# Fitting a nanobody to a plasmid stabilization protein

A surface that mixes greasy and charged side chains poses a double problem: a binder must cover the nonpolar parts while giving any polar group it buries a partner in place of water. The site considered here, on a plasmid stabilization protein from Pseudomonadota, is such a surface. All structures and effects on binding described below come from calculation rather than experiment.

Target sequence: MKIVFEPLARAEFIEAARWYAAEAGRIYAADFRNEVHRTLTMASEHPAMGTPANNNTRQLVVHRYPYSIVYRTASETLHVIAVAHHSRRPGYWVGRR

Starting nanobody: EVQLVESGGGLVQPGGSLTLSCAASGFTLSGLINAWYRQAPGKKRELVAGILTSGSLLYMDSVKGRFTISRDNAKNSVYLQMNSLRAEDTAVYYCATLNPRGDKLNEVWGQGTLVTVSS

Here is the predicted structure of the unmutated complex.
Amino acid sequence: MKIVFEPLARAEFIEAARWYAAEAGRIYAADFRNEVHRTLTMASEHPAMGTPANNNTRQLVVHRYPYSIVYRTASETLHVIAVAHHSRRPGYWVGRR
Amino acid sequence: EVQLVESGGGLVQPGGSLTLSCAASGFTLSGLINAWYRQAPGKKRELVAGILTSGSLLYMDSVKGRFTISRDNAKNSVYLQMNSLRAEDTAVYYCATLNPRGDKLNEVWGQGTLVTVSS
């Protein structure tokens, strides 16, 4: 399944990785990126595994990190709607396409 | 009690090799980030190599191809094989275990072991 980050989700991912690089160190940023990739691979292979969420989305927790991948599938494509920090209000992404 | 203990440092000539060891007690290394850092006199501590939580390996450009990080889960130990050593590799080497759980960054550090590369 093809993986596409929606623009705001891509920005959230880049911002989170930059935060870890700056505040915790390069190895944390690398580990975070790797765990996001593993989560996306899992969602791509098993799209129904994620917990149902608002606006016809699903979410999977990024292992060991306070983030979830919010996604939906359409036409053999997995759309990443948000890379959501757990401190954000649930469903804040519902205005996103 | 949680502890990391480094060993294997010493004096070596340029082009030589050393193996650093890091033994953990009180916790299990697998499933965490395991890393080697180094600090040269007057410089900031820098990452050298790491084993990510997935088991994937990370090397800084300055050591790639010369250093190898590994873990022996049965011995609960991490190793740094250092080959083709250069004067700029002279530093105190620290073993670290990093746990990115929640908003807490829980870190365990060893005492360090000195590596001197000199003619």

At the outset, the nanobody's Ile33, Leu47, Leu52 and Leu58 gather around target Ile27, while its third binding loop, CDR3, covers target Tyr28. Binder Thr53 and Ser54 meet a polar stretch formed by target Asp31, Asn34, Glu35 and Arg38, on a helix, and Arg64, in a loop. Each variant is built on the running best, initially this design, and compared with it.

## 1. Ser56→Asn

Binder Ser56, in CDR2, only grazes target Asn34. With asparagine in its place, predicted binding is essentially unchanged, and the edit is not kept. The amide makes a hydrogen bond to Asn34, but this may merely replace one to water.

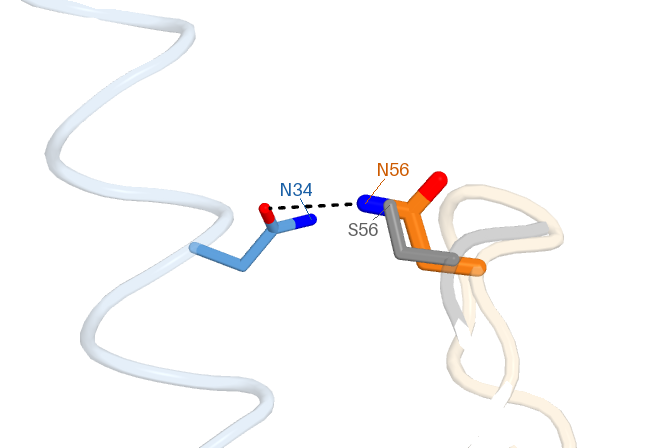
Ser56→Asn beside target Asn34, with the old side chain gray, the new one orange and the target blue. Only one of the repeated predictions is pictured each time, with dashes for its possible hydrogen bonds; some don't hold up in repeat predictions, and the text doesn't count them.

## 2. Ser30→Glu/Ser56→Asp/Leu58→Glu/Asp103→Tyr

Binder Ser30 has no steady contact, Ser56 grazes target Asn34, Leu58 rests on target Ile27, and Asp103 hydrogen-bonds to target His85. The calculation rates this variant about level with the running best, which stays.

Asp56 bonds to target Asn34, Glu58 forms a salt bridge with target Arg26, and Tyr103 meets target Trp19. Lost contacts, including binder Met60 against Arg26, may offset these gains.

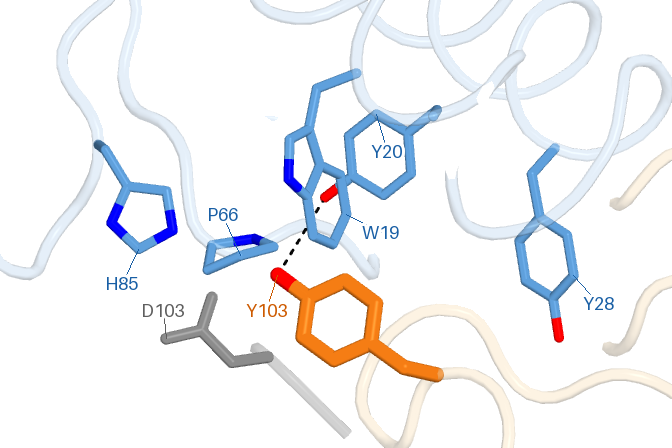
Asp103→Tyr near target Trp19, Tyr28 and His85, with the old binder laid onto the new pose.

## 3. Gly50→Lys

Gly50, in the binder's CDR2, lies just within reach of target Ile27. Lysine here is predicted to weaken binding and is dropped. The variant cannot be placed reliably on the target, but a long, charged side chain plausibly fits poorly beside a nonpolar cluster.

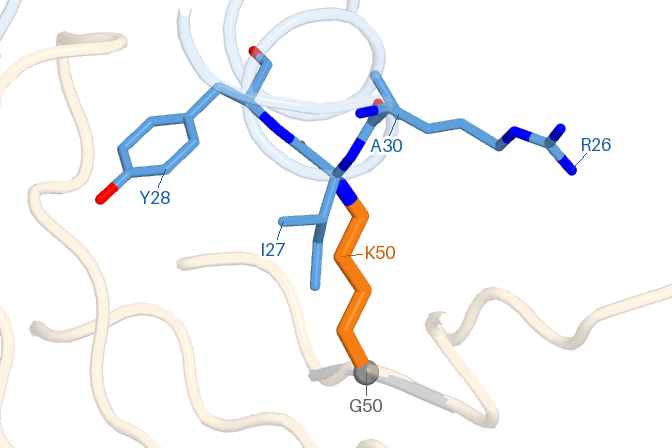
Gly50→Lys laid onto the earlier design's pose, near target Arg26, Ile27, Tyr28 and Ala30.

## 4. Gly31→Ser/Ile33→Val/Ser54→Arg/Asp103→Glu

In CDR1, the backbone of binder Gly31 bonds to target Arg64, and Ile33 lies against target Ile27, Tyr28 and Asp31. Ser54 and Asp103 hydrogen-bond to target Asn34 and His85, respectively. The modelled interaction gets weaker, so the running best stands. With no dependable structure, no single edit can be blamed, though valine might fill less of the space beside Ile27.

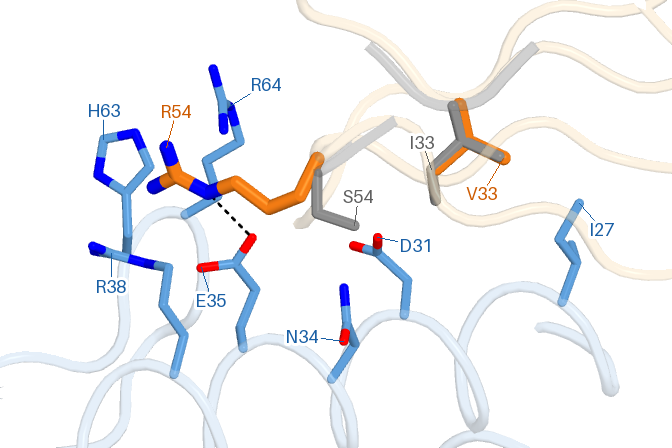
Ser54→Arg and Ile33→Val, with target residues including Ile27, Asp31, Asn34 and Arg38.

## 5. Leu52→Tyr/Leu98→Ile/Pro100→Trp/Asp103→Ser

Binder Leu52 covers target Ile27, Ala30 and Asp31. In CDR3, Leu98 and Pro100 press on target Tyr28, and Asp103 bonds to target His85. The calculation disfavors the combination, which is set aside. Its geometry is uncertain; the larger rings may crowd positions that are already well filled.

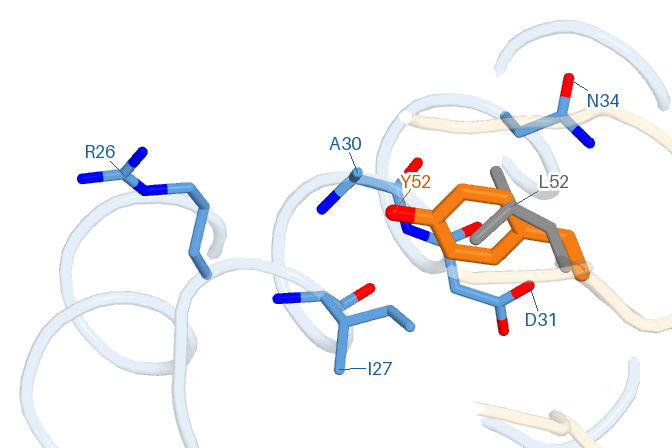
Leu52→Tyr laid onto the earlier design's pose, near target Ile27, Ala30 and Asp31.

## 6. Leu105→Phe

Binder Leu105, in CDR3, touches target Ala24 and Tyr28. Predicted binding is improved, and this variant becomes the running best. Phenylalanine keeps those contacts and extends to target Trp19 and Tyr20. Its broad, flat ring probably covers this aromatic patch more fully than a branched leucine can.

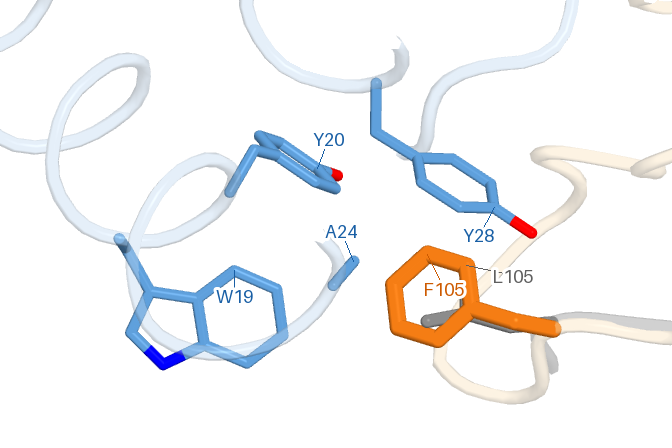
Leu105→Phe among target Trp19, Tyr20, Ala24 and Tyr28.

## 7. Arg101→Tyr/Gly102→Ser

Both of these binder CDR3 residues brush target Arg64, and Gly102 also skims target Pro66. The pair of edits is predicted to weaken binding and is not carried forward. No trustworthy pose shows why, although replacing glycine can deny a loop the backbone angles it needs.

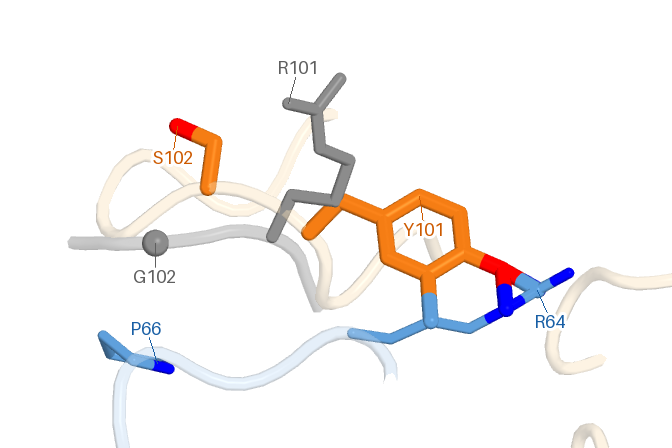
Arg101→Tyr/Gly102→Ser near target Arg64 and Pro66.

## 8. Leu32→Tyr/Ser56→Asn/Arg101→Glu/Asp103→Phe

Binder Leu32 and Arg101 make only glancing contact with target Arg64, as Ser56 does with target Asn34. Asp103 has no steady partner in the running best. The modelled interaction gets stronger, and all four edits are kept.

Tyr32 now lies against Arg64, and Glu101 forms a salt bridge with it. Asn56 still only grazes Asn34, and Phe103 finds no stable contact. Offering the target's arginine a ring and an opposite charge is a likely explanation, but the edits' contributions cannot be separated.

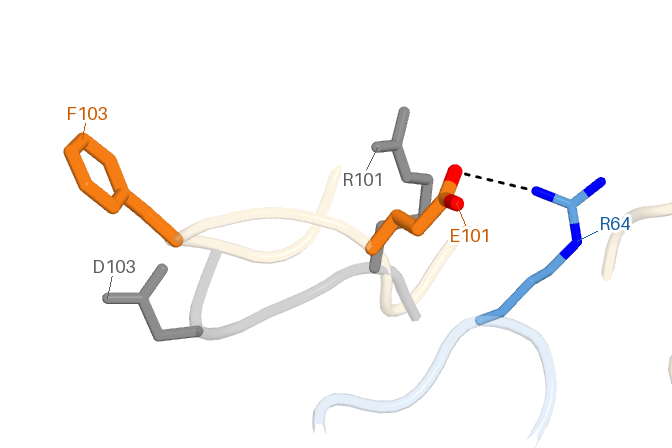
Asp103→Phe and Arg101→Glu, shown with target Arg64.

## 9. Ile33→Tyr

Binder Ile33 sits centrally, against target Ile27, Tyr28 and Asp31. Predicted binding is sharply reduced, so isoleucine stays. The variant has no reliable pose, but the likely problem is size: a space that suits isoleucine may not admit a long, rigid ring with a polar tip.

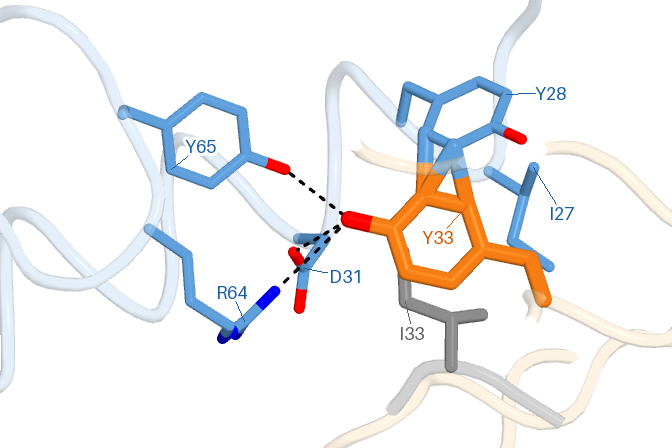
Ile33→Tyr with target Ile27, Tyr28, Asp31, Arg64 and Tyr65.

## 10. Leu29→Ile/Thr53→Gln

Binder Leu29, in CDR1, makes no lasting contact with the target. Thr53, in CDR2, hydrogen-bonds to target Asp31 and Glu35, and its backbone also bonds to Asp31. The calculation strongly favors this variant, making it the running best.

Gln53 keeps the bonds to Asp31, lies along Glu35 and adds a hydrogen bond to target Arg64. Its amide can both donate and accept, which suits bridging an acid and a base. Elsewhere, the backbone of binder Tyr59 bonds to target Arg26 and binder Pro100 meets Arg64, while binder Glu101 loses its salt bridge. Gln53 is the more visible change, but Ile29, still out of contact, could help by shaping its loop.

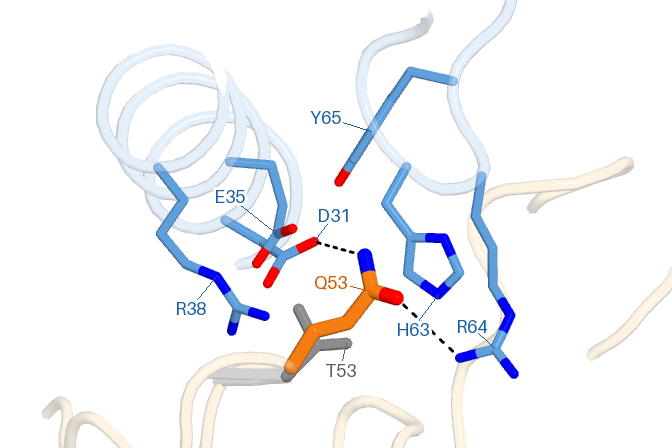
Thr53→Gln with target residues including Asp31, Glu35 and Arg64.

## 11. Ser54→Gly/Leu98→Ile

Binder Ser54 bonds to target Asn34 and touches target Arg38, while Leu98 leans on target Tyr28. The modelled interaction gets much weaker, and neither edit is kept. No reliable structure emerges. Glycine removes a hydroxyl and isoleucine moves a branch toward the backbone, so either could disturb the fit.

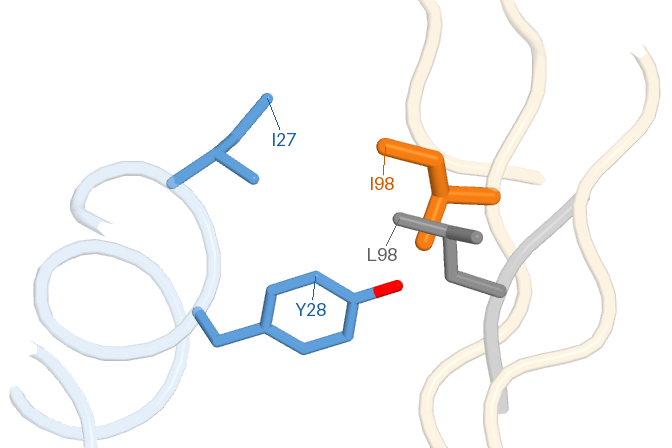
Leu98→Ile beside target Ile27 and Tyr28.

## 12. Gln53→His/Leu98→Tyr/Asn99→Phe/Pro100→Leu

Binder Gln53 links target Asp31 and Arg64. Leu98 rests on target Tyr28, Asn99 skims it, and Pro100 contacts target Tyr28, Arg64 and Tyr65. Together the edits are predicted to weaken binding greatly, and they are discarded.

Tyr98 reaches target Ile27, the Phe99 backbone bonds to Tyr28, and Leu100 keeps proline's partners. However, His53 lacks the hydrogen bond to Arg64, binder Gly31 and Tyr32 lose hold of that residue, and binder Leu52 leaves Ile27. The added bulk may create contacts at the expense of more useful ones.

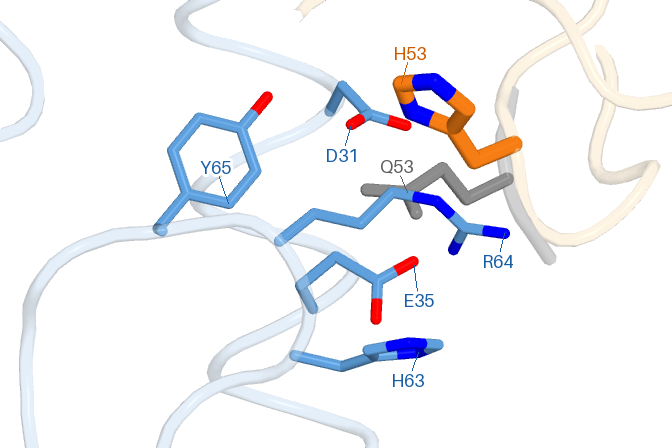
Gln53→His with target Asp31, Glu35, His63, Arg64 and Tyr65.

## 13. Gln53→Gly

This edit removes only the binder side chain that spans target Asp31, Glu35 and Arg64. Predicted binding is greatly reduced, and glutamine remains. The backbone bond to Asp31 survives, but the side-chain bonds vanish, and binder Tyr32 and Pro100 come away from Arg64. This suggests that Gln53 also helps organize the contacts around it.

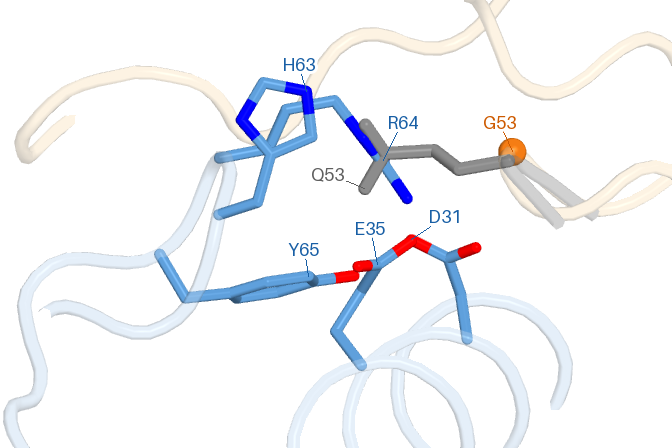
Gln53→Gly near target Asp31, Glu35 and Arg64.

## 14. Leu52→Tyr

Binder Leu52 lies across the target helix at Ile27, Ala30 and Asp31. Tyrosine, now tried alone, is strongly disfavored by the calculation and is rejected. Its placement is uncertain, but there is probably too little room for a ring so close to the helix, which may also have mattered in variant 5.

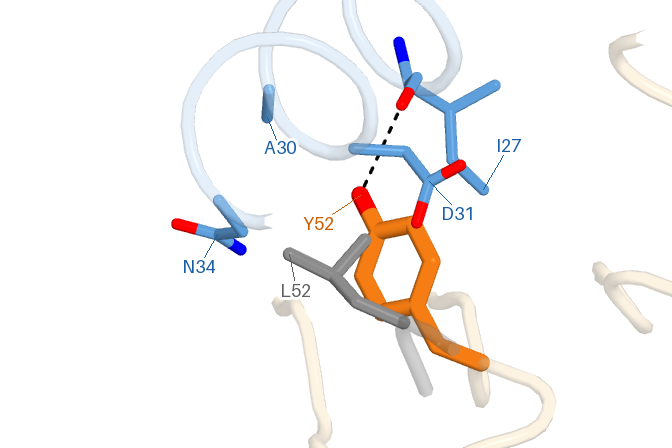
Leu52→Tyr beside target Ile27, Ala30, Asp31 and Asn34.

## 15. Ala35→Val/Ser54→Arg

Binder Ala35, in CDR1, scarcely reaches target Ile27, and Ser54 contacts target Asn34 and Arg38. The modelled interaction gets weaker, leaving the running best in place.

Val35 settles against Ile27, and Arg54 forms a salt bridge with target Glu35. Yet Arg54 also sits near the positive Arg38, and the bond to Asn34 is gone, as is the one from binder Tyr59 to target Arg26. Repulsion and lost bonds may outweigh the new contacts.

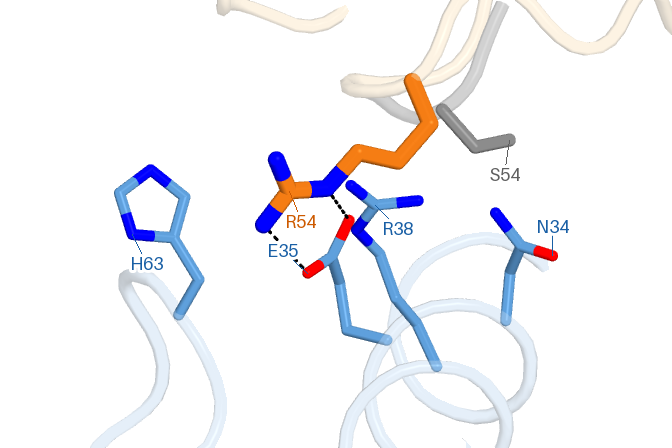
Ser54→Arg with target Asn34, Glu35, Arg38 and His63.

## 16. Phe103→Tyr

In the current running best, binder Phe103 covers target Trp19, Ala24 and Tyr28. Adding a hydroxyl leaves predicted binding about the same, and phenylalanine is retained. Tyr103 moves to target His85, while binder Phe105 takes up target Tyr20, Ala24 and Tyr28. The two rings appear able to stand in for each other on this patch.

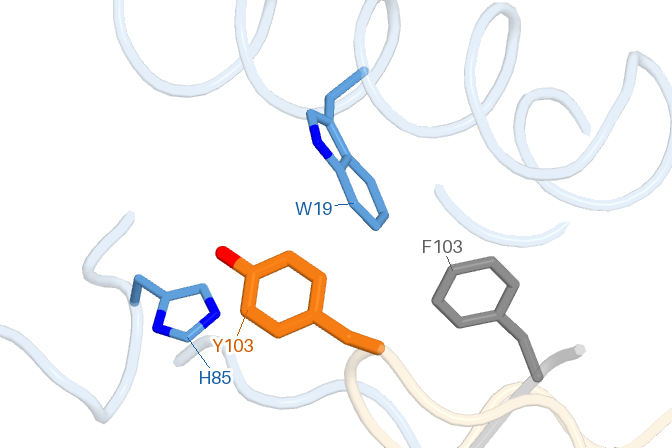
Phe103→Tyr near target Trp19 and His85, with the old binder laid onto the new pose.

## 17. Leu58→Asp/Tyr59→Met

In CDR2, binder Leu58 touches target Arg26 and Ile27, and the Tyr59 backbone bonds to Arg26. The calculation shows no clear preference, so the edits are not adopted. Asp58 trades nonpolar contact for a salt bridge with Arg26, apparently an even exchange. Met59 keeps the backbone bond, which need not depend on the side chain.

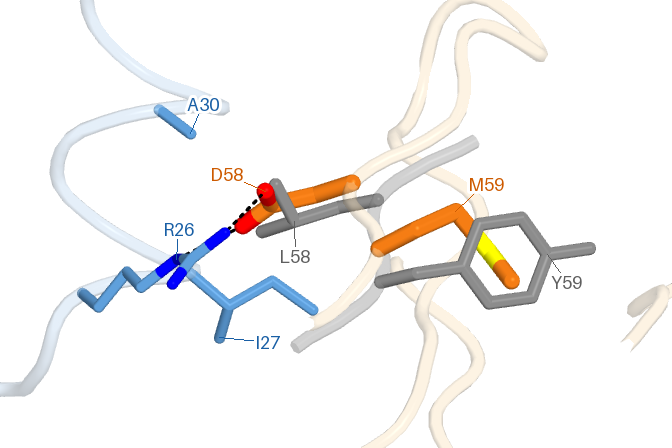
Leu58→Asp/Tyr59→Met beside target Arg26, Ile27 and Ala30.

## 18. Asn99→Glu/Pro100→Leu

Binder Asn99 lightly touches target Tyr28 and Arg64, while Pro100 nestles among these and target Tyr65. The edits are predicted to weaken binding greatly and are not kept. No dependable pose is available. Losing proline's rigidity may unsettle CDR3, consistent with variants 5 and 12, but Pro100 is never edited alone.

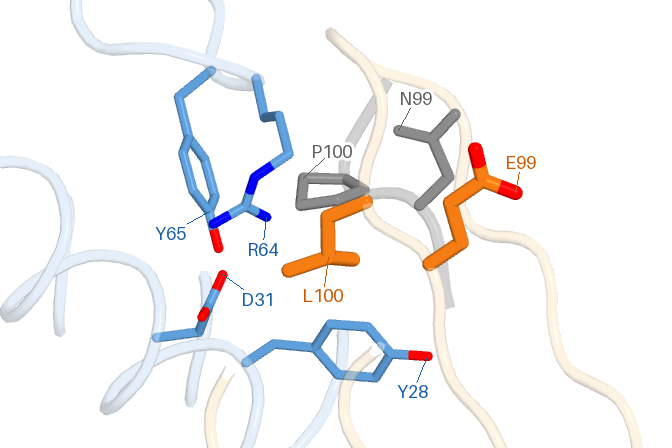
Asn99→Glu/Pro100→Leu with target Tyr28, Asp31, Arg64 and Tyr65.

## The overall best and what the target wants

Variant 10 is the overall best, with far stronger predicted binding than the start and a confidently modelled interface. It carries Leu29→Ile/Leu32→Tyr/Thr53→Gln/Ser56→Asn/Arg101→Glu/Asp103→Phe/Leu105→Phe.

Final sequence: EVQLVESGGGLVQPGGSLTLSCAASGFTISGYINAWYRQAPGKKRELVAGILQSGNLLYMDSVKGRFTISRDNAKNSVYLQMNSLRAEDTAVYYCATLNPEGFKFNEVWGQGTLVTVSS

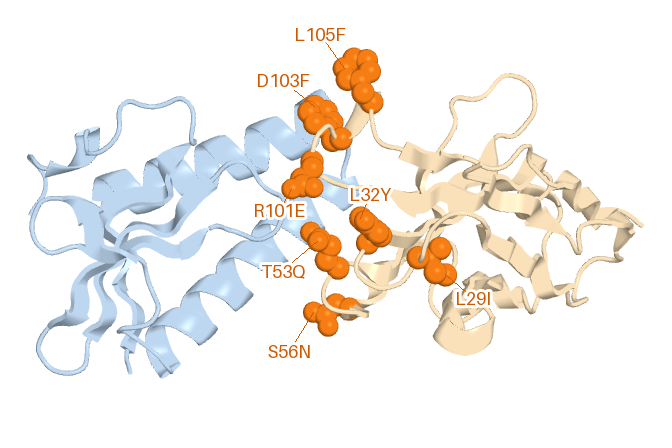
The final complex, with the target pale blue, the binder pale orange and side chains that differ from the start as orange spheres.

Around target Ile27 and Tyr28, the predictions favor keeping compact nonpolar side chains: binder Ile33 and Leu52 most clearly, and probably Leu98 and Pro100. The neighboring patch at target Trp19 and Ala24 suits an aromatic ring from CDR3, supplied first by Phe105 and, in the final model, by Phe103.

On the polar side, they favor glutamine at binder position 53, joining target Asp31 and Arg64. Binder Gly31, Tyr32 and Glu101 further enclose that arginine, with Glu101 finally using packing and a backbone bond instead of a salt bridge. A small hydroxyl side chain at binder position 54 seems to suit target Asn34, though the evidence comes from combined edits.

The predictions argue against tyrosine at binder positions 33 and 52, lysine at 50, glycine at 53 and, less certainly, a positive charge beside target Arg38. Binder positions 56, 58 and 59 tolerate the changes tried, but a new hydrogen bond or salt bridge there brings no evident gain in predicted binding.